# Designing an antibody against ribosomal protein L38

The target, 60S ribosomal protein L38: MNIFYDKFNNLKPKQVQDIKNFLEITRRKDAKSACIKKNADHTKFKIRCSRYLYTLVVKDAKKATKLRESFPPALVVKEI

The starting antibody Fv: VH: QITLKESGPTLVKPTQTLTLTCTFSGFSDDDSVLKASWIRQPPGKALEWLASILFFDLKTYNPSLKSRLTVTKDTSKNQVVLTMTNMDPVDTATYYCARLGGSEQGYWGQGTLVTVSS VL: DIQMTQSPSSLSTSVGDRVTITCRASQDIVKGLAWYQQKPGKAPKLLIYDGSKLHSGVASRFSGSGSGTDFTFTISSLQPEDVATYFCQQYYNLPTTFGQGTKLEIK

Computed backbone of the complex, before any changes:
Amino acid sequence: MNIFYDKFNNLKPKQVQDIKNFLEITRRKDAKSACIKKNADHTKFKIRCSRYLYTLVVKDAKKATKLRESFPPALVVKEI
Amino acid sequence: QITLKESGPTLVKPTQTLTLTCTFSGFSDDDSVLKASWIRQPPGKALEWLASILFFDLKTYNPSLKSRLTVTKDTSKNQVVLTMTNMDPVDTATYYCARLGGSEQGYWGQGTLVTVSS
Amino acid sequence: DIQMTQSPSSLSTSVGDRVTITCRASQDIVKGLAWYQQKPGKAPKLLIYDGSKLHSGVASRFSGSGSGTDFTFTISSLQPEDVATYFCQQYYNLPTTFGQGTKLEIK
């Protein structure tokens, strides 16, 4: 079976629908880094953990801002 | 200007449950502003973080005290509530609610002294 | 847990003197450190955040420096109203933790 991963996306993706659950993942010991991409009508968040790349799409710009502000300081964040 | 005020009993007997309320004022917005941390300071000692309620109702607890702590919010009253079970004389302290982190750093209530004794 | 060790525990000096207080973190906290002033019976007042950033409305005689594990708080010229206890807080990792404080007095 061929599973293609590049360096940034080597992990199996796992979509999260609930903002609170996503925020809990940012606080896990195995949360290594996060990536944030702003698009015209939504913001995508990704968290790299040991086994999964957790993803969340937030359409409300105010909620996306509050979510970003709620990330733990130790989490390395790259904004694209 | 954002203000926070603690309220609750000042005297509690050992083994009883303490309930403290943090009431917010000066906010212009919805339940997303009800984010707070509970911190205590025993007389003459360092501050100790107890629990936080963050955006999206995310709750975090000091691991050493987690089994005794519950934090909740009531958006209709602009309140955050701390419950601490099985109080002991060593829990005698001034209890503060505060907003820590982000752009809201530095907002603290006046504190309330809670004495635990027979 | 990240322990914060503060020194000195107390300090007595004269008006106009330079005051230096240090905090050491047991682990690298980058710049996730704040400095507070606390007067008796009052809540802590934030002075410095992110290691070196002056909080709004705080006098410019207060400053902070350092990163990693070693942090320094400085009062450039001590004023009578600066008599208080000063302490640091790391907020890089949970649980957020506090230094034990430095009691500052005037001779």

Every structure and binding outcome here comes from computation, and none has been measured. Antibody residues carry H: (heavy) or L: (light) and are numbered sequentially along each chain; target residues have no prefix.

The site comprises helical residues Ile19, Lys20, Leu23, Glu24, Arg27, Lys63, Lys66, Leu67, Glu69 and Ser70, plus loop residues Pro73 and Ala74. Initially, H:Phe55, H:Phe56 and H:Leu58 of CDR-H2 lie against the helices, while L:Tyr92 meets the loop. Salt bridges join H:Asp30 to Lys66 and H:Asp57 to Lys20. Each mutant is compared with its parent sequence, the best design so far.

## 1. L:Tyr92Asn

In CDR-L3, L:Tyr92 rests on Pro73 and Ala74. What happens when a small amide replaces it?

Result: The change is computed to be unfavorable. The antibody can no longer be placed reliably, perhaps because asparagine offers proline less nonpolar surface than a ring does.

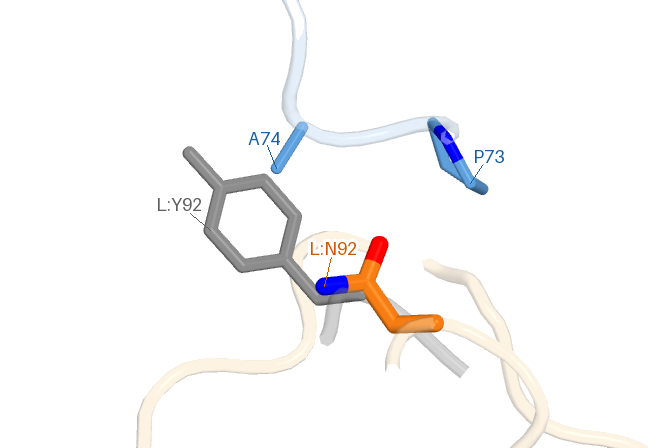
L:Tyr92Asn beside Pro73 and Ala74, with the old side chain gray, the new one orange and target residues blue. Dashes in these pictures mark polar contacts in a single prediction; the text goes by what most predictions agree on, which may be fewer bonds.

## 2. H:Ser32Ala and L:Asn93Ser

H:Ser32 in CDR-H1 grazes Lys66, and L:Asn93 in CDR-L3 grazes Ala74. Does trimming both matter?

Result: The prediction is essentially unchanged, so the parent sequence stays. H:Ala32 settles against Lys66, while L:Ser93 has no lasting contact. The effects may be small or may cancel.

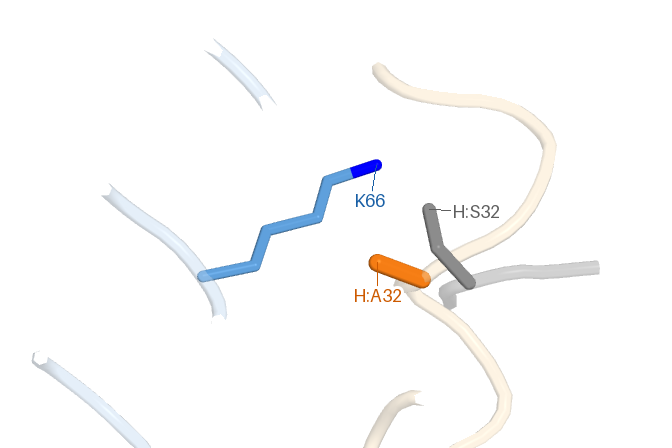
H:Ser32Ala beside Lys66.

## 3. H:Asp29Gln

H:Asp29 in CDR-H1 has no regular partner on the target. What does removing its charge do?

Result: The mutant ties with the parent sequence and is not kept. Glutamine finds no partner either, which probably explains the tie.

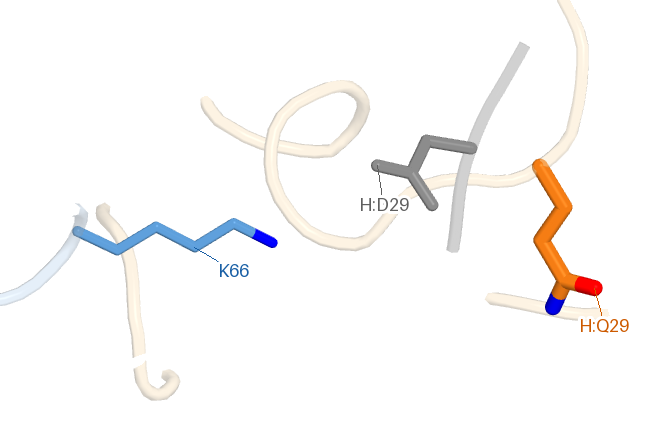
H:Asp29Gln, shown with Lys66.

## 4. L:Tyr92Glu

How does an acid fare where L:Tyr92 covers Pro73 and Ala74?

Result: It comes out far behind in the prediction, with no dependable binding arrangement. A carboxylate is costly to remove from water, and these nonpolar residues likely offer little in return.

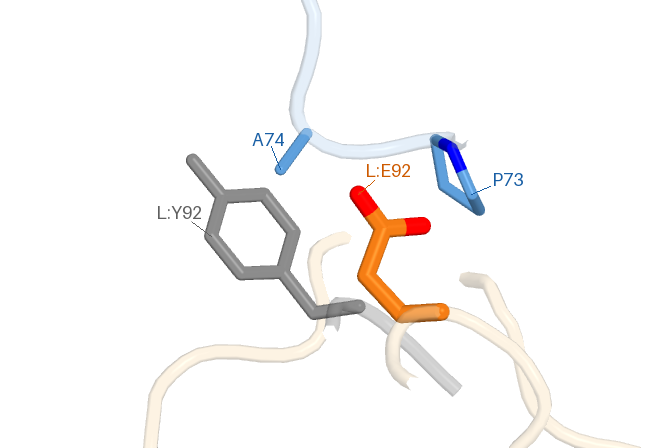
L:Tyr92Glu with Pro73 and Ala74.

## 5. H:Ser32Glu and L:Tyr92Lys

H:Ser32 brushes Lys66, and L:Tyr92 lies on Pro73 and Ala74. What if they become an acid and a base, respectively?

Result: The pair is inferior by the score, and its placement is uncertain. Losing the tyrosine ring would fit the earlier mutants, although H:Glu32 may contribute.

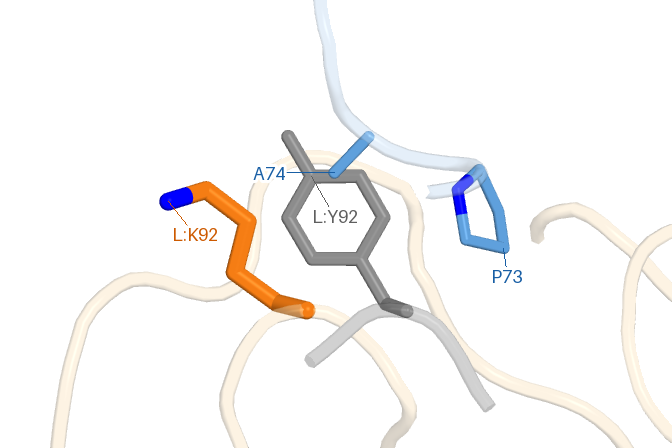
L:Tyr92Lys with Pro73 and Ala74.

## 6. H:Phe55Lys

H:Phe55 leans against Lys66. What follows from exchanging its ring for a flexible, charged chain?

Result: The change is expected to reduce affinity sharply. No trustworthy complex emerges, but plausible causes are lost ring packing and a positive charge placed next to Lys66.

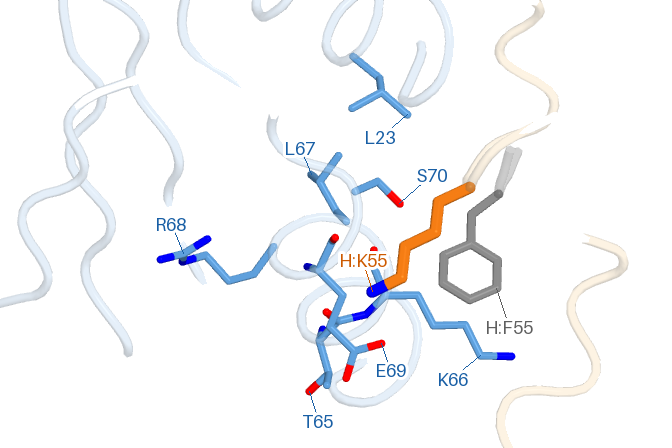
H:Phe55Lys overlaid on the parent sequence's pose, with Leu23 and Thr65 through Ser70.

## 7. H:Phe56Glu and L:Tyr92Phe

H:Phe56 nestles among Ile19, Leu23, Lys63, Lys66 and Leu67; L:Tyr92 touches Pro73 and Ala74. What if the first becomes acidic and the second loses its hydroxyl?

Result: This mutant comes out behind in the prediction, and its contacts are unresolved. Glutamate probably suits the greasy patch poorly despite the nearby lysines, but neither change is tested alone.

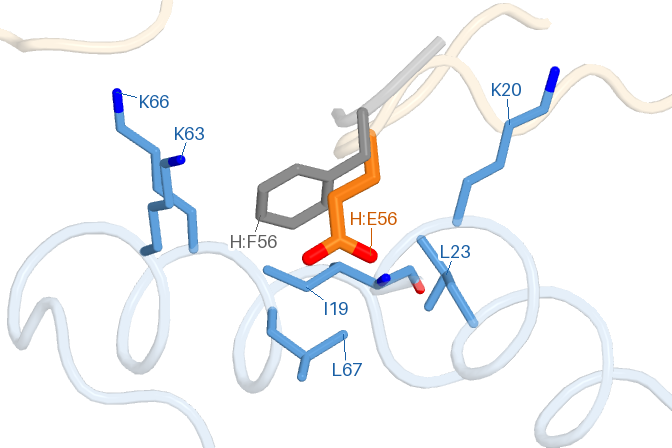
H:Phe56Glu overlaid on the parent sequence's pose, among Ile19, Lys20, Leu23, Lys63, Lys66 and Leu67.

## 8. H:Leu58Phe

H:Leu58 sits against Leu23 and Arg27. How does an aromatic ring compare?

Result: Phenylalanine is superior by the score, and this mutant becomes the parent sequence. The ring keeps both contacts and adds Glu24, suggesting that its broader face covers more of the helix.

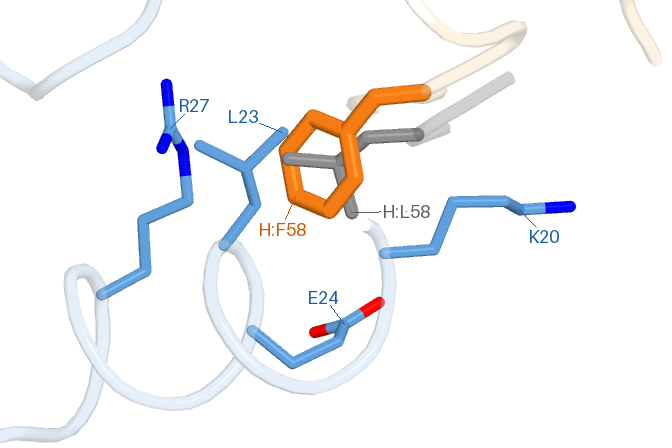
H:Leu58Phe with Lys20, Leu23, Glu24 and Arg27.

## 9. H:Thr60Leu and L:Gly32Leu

H:Thr60 in CDR-H2 just reaches Arg27, while L:Gly32 in CDR-L1 makes no consistent contact. What does leucine do at both positions?

Result: The pair is expected to enhance affinity greatly, and both changes are carried forward. H:Leu60 lies along Arg27, and L:Leu32 covers Pro73 and Ala74. Elsewhere, H:Phe55 gains Glu69, and L:Tyr91 takes over the Pro73 contact from L:Tyr92. Added nonpolar packing is the likely cause, though each leucine's share is unknown.

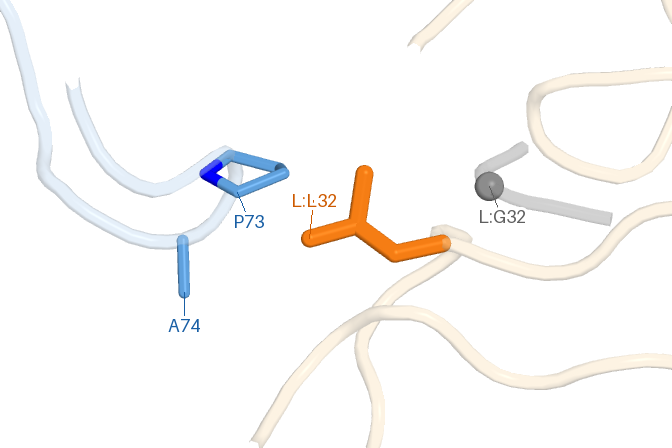
L:Gly32Leu beside Pro73 and Ala74.

## 10. H:Phe55Lys

H:Phe55 now touches Glu69 as well as Lys66. How does lysine fare with that acid within reach?

Result: It is computed to be strongly unfavorable, and the binding geometry is uncertain. Any attraction to Glu69 apparently cannot make up for the ring.

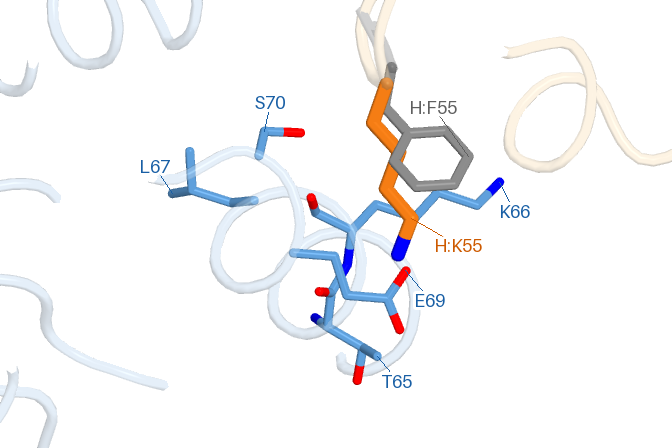
H:Phe55Lys overlaid on the parent sequence's pose, with Thr65, Lys66, Leu67, Glu69 and Ser70.

## 11. H:Val33Leu and L:Tyr91Phe

H:Val33 in CDR-H1 has no stable target contact, and L:Tyr91 in CDR-L3 rests on Pro73. What comes of enlarging one and removing the other's hydroxyl?

Result: The mutant is inferior by the score. H:Leu33 remains unengaged and L:Phe91 keeps Pro73. H:Ser32 gains packing and a hydrogen bond with Lys66, and H:Ser103 hydrogen-bonds to Glu69. These contacts do not explain the decline.

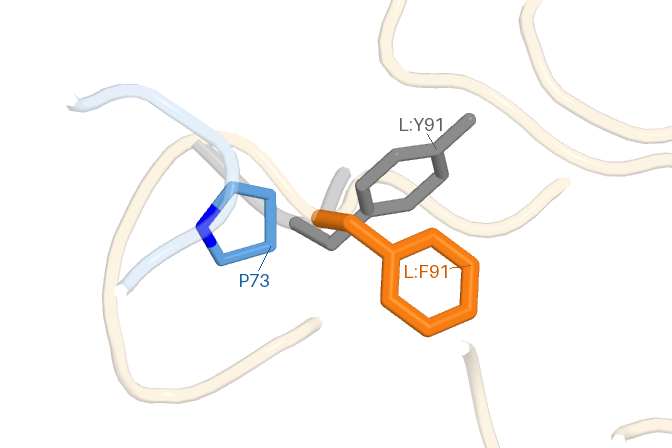
L:Tyr91Phe beside Pro73.

## 12. H:Phe55Tyr

Does adding a hydroxyl matter where H:Phe55 meets Lys66 and Glu69?

Result: The change is computed to be about neutral and is not adopted. Tyrosine keeps both contacts, consistent with the ring doing the work.

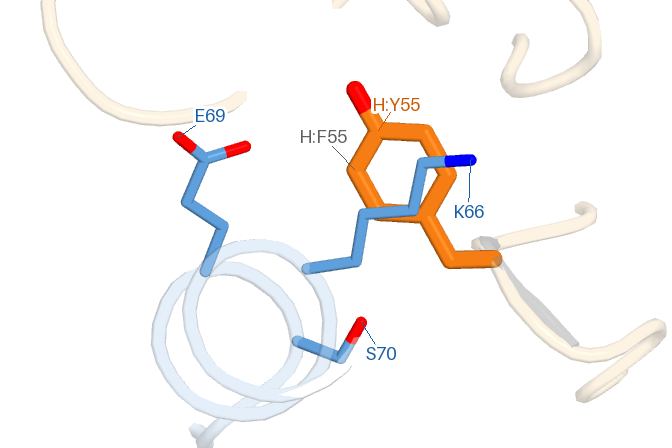
H:Phe55Tyr with Lys66, Glu69 and Ser70.

## 13. H:Lys35Phe and L:Val30Arg

H:Lys35 in CDR-H1 skims Glu69, while L:Val30 in CDR-L1 lacks a steady partner. What if the first loses a positive charge and the second gains one?

Result: The mutant draws level in the prediction, and the parent sequence stands. H:Phe35 lightly touches Glu69 and Ser70. L:Arg30 lies against Ala74 and hydrogen-bonds to its backbone, and H:Ser103 hydrogen-bonds to Glu69. These bonds may merely replace ones to water.

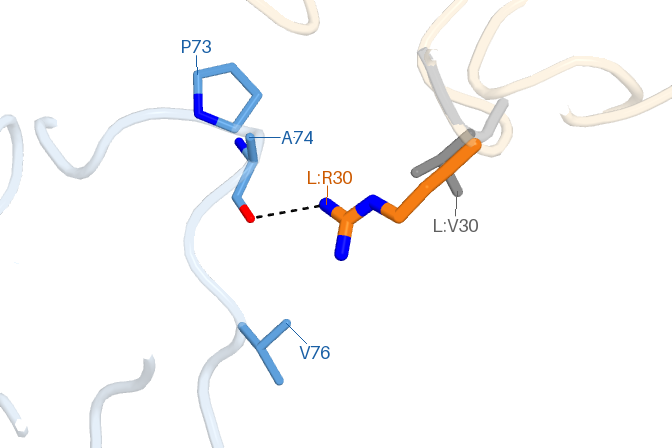
L:Val30Arg with Pro73, Ala74 and Val76.

## 14. H:Phe55His

How does a smaller, polar ring compare with H:Phe55 against Lys66 and Glu69?

Result: Predicted affinity hardly moves, so phenylalanine stays. Histidine rests on Lys66 and hydrogen-bonds to Glu69; H:Ser32 also meets Lys66, and H:Lys35 forms a salt bridge with Glu69. Polarity seems acceptable here within a flat ring.

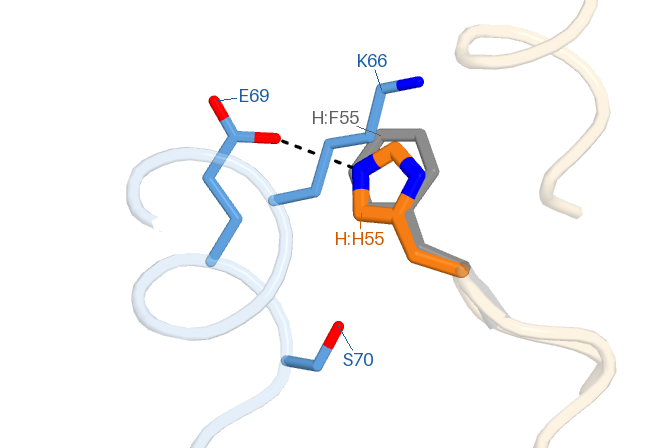
H:Phe55His with Lys66, Glu69 and Ser70.

## 15. H:Val33Ile and H:Phe55Gln

H:Val33 does not steadily engage the target, whereas H:Phe55 spans Lys66 and Glu69. What happens with isoleucine at the first and an amide at the second?

Result: The pair falls far behind in the prediction and cannot be placed with confidence. Loss of the ring is the likelier cause, given the lysine mutants, but H:Ile33 cannot be excluded.

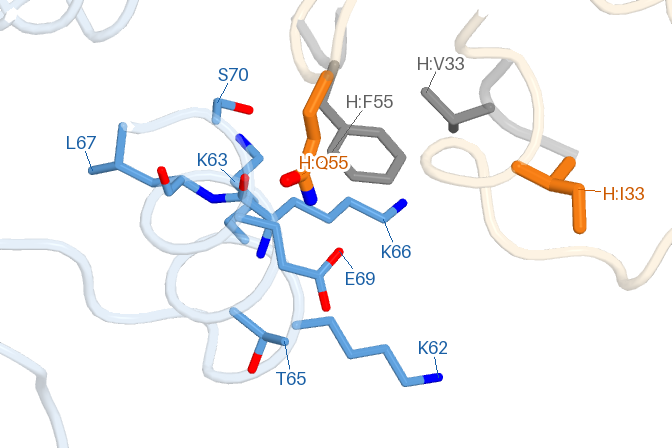
H:Phe55Gln and H:Val33Ile overlaid on the parent sequence's pose, with target residues including Lys66, Glu69 and Ser70.

## 16. H:Phe55Tyr and L:Tyr92Pro

H:Phe55 contacts Lys66 and Glu69, and L:Tyr92 now rests only on Ala74. How do tyrosine and proline fare in their respective places?

Result: Together they are expected to reduce affinity. H:Tyr55 keeps its packing and hydrogen-bonds to Glu69, while L:Pro92 still meets Ala74. Since H:Phe55Tyr alone is neutral, proline is probably responsible, perhaps by constraining CDR-L3 or offering less surface.

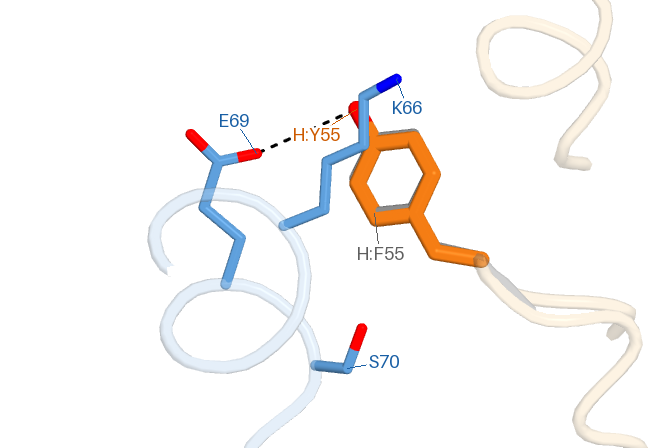
H:Phe55Tyr beside Lys66, Glu69 and Ser70.

## 17. H:Ser103Gly

H:Ser103 in CDR-H3 has no persistent target contact in the parent sequence. What does removing its side chain do?

Result: The two designs are comparable by the score, and serine is retained. Glycine is equally unengaged, so the side chain appears to contribute little.

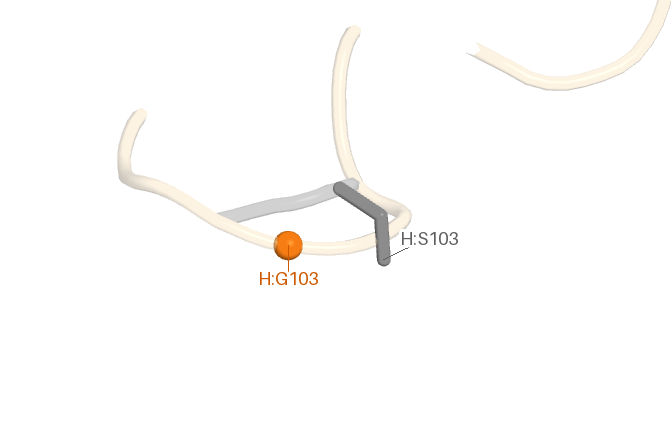
H:Ser103Gly, with no target residue near enough to draw.

## 18. H:Phe55Trp and H:Asp57Ser

H:Phe55 lies on Lys66 and Glu69, while H:Asp57 by now only brushes Lys20. What if the ring grows and the acid becomes serine?

Result: Expected affinity is about the same, and neither change is kept. H:Trp55 leans on Lys66 and hydrogen-bonds to Glu69, H:Ser57 grazes Lys20, and H:Ser32 settles against Lys66. Both changes seem tolerated, although opposing effects could cancel.

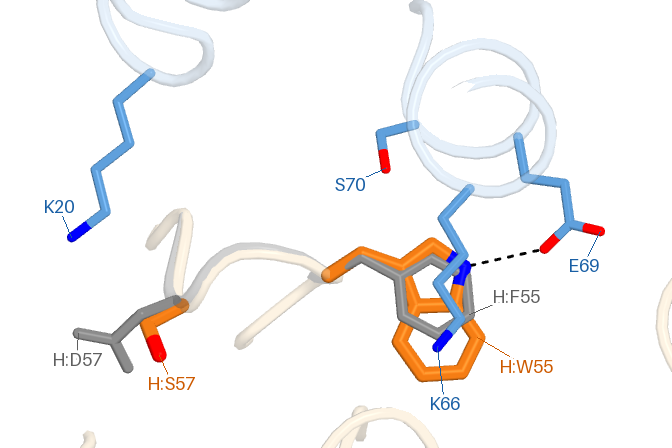
H:Phe55Trp and H:Asp57Ser with Lys20, Lys66, Glu69 and Ser70.

## What this target wants

The best design carries H:Leu58Phe, H:Thr60Leu and L:Gly32Leu. It comes out far ahead of the start in the prediction, with a confidently modelled interface.

Its sequence: VH: QITLKESGPTLVKPTQTLTLTCTFSGFSDDDSVLKASWIRQPPGKALEWLASILFFDFKLYNPSLKSRLTVTKDTSKNQVVLTMTNMDPVDTATYYCARLGGSEQGYWGQGTLVTVSS VL: DIQMTQSPSSLSTSVGDRVTITCRASQDIVKLLAWYQQKPGKAPKLLIYDGSKLHSGVASRFSGSGSGTDFTFTISSLQPEDVATYFCQQYYNLPTTFGQGTKLEIK

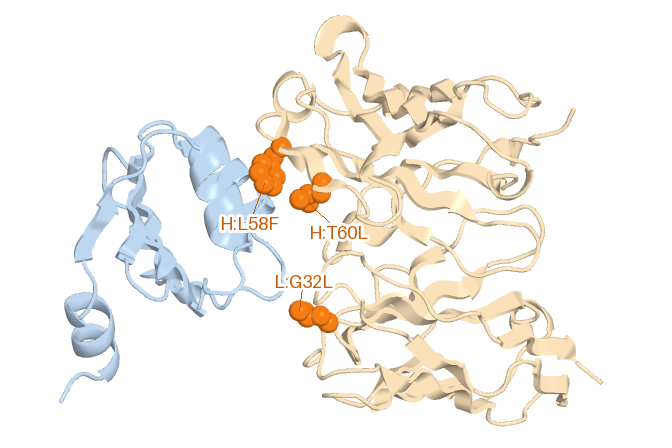
The final complex, with the target pale blue, the antibody pale orange and side chains that differ from the start as orange spheres.

The predictions favor a broad aromatic and nonpolar CDR-H2 surface against the helices. H:Phe56 sits among Ile19, Lys63, Lys66 and Leu67, H:Phe58 covers Lys20, Leu23, Glu24 and Arg27, and H:Leu60 adjoins Arg27. Many of these partners are charged, but their carbon chains also offer packing surface. At H:55, facing Lys66 and Glu69, an aromatic ring is preferred: phenylalanine, tyrosine and histidine perform alike, as does tryptophan alongside H:Asp57Ser.

At Pro73 and Ala74, the favored cover is L:Leu32 with L:Tyr91 and L:Tyr92, bearing in mind that L:Leu32 and H:Leu60 are tested only together.

The predictions argue against replacing the rings at H:55 or L:92 with nonaromatic polar or charged side chains. Less certainly, they disfavor an acid at H:56, proline at L:92, and H:Val33Leu combined with L:Tyr91Phe. Mutants with extra hydrogen bonds or a new salt bridge show no computed gain; those that come out ahead keep the existing rings and extend the nonpolar packing around them.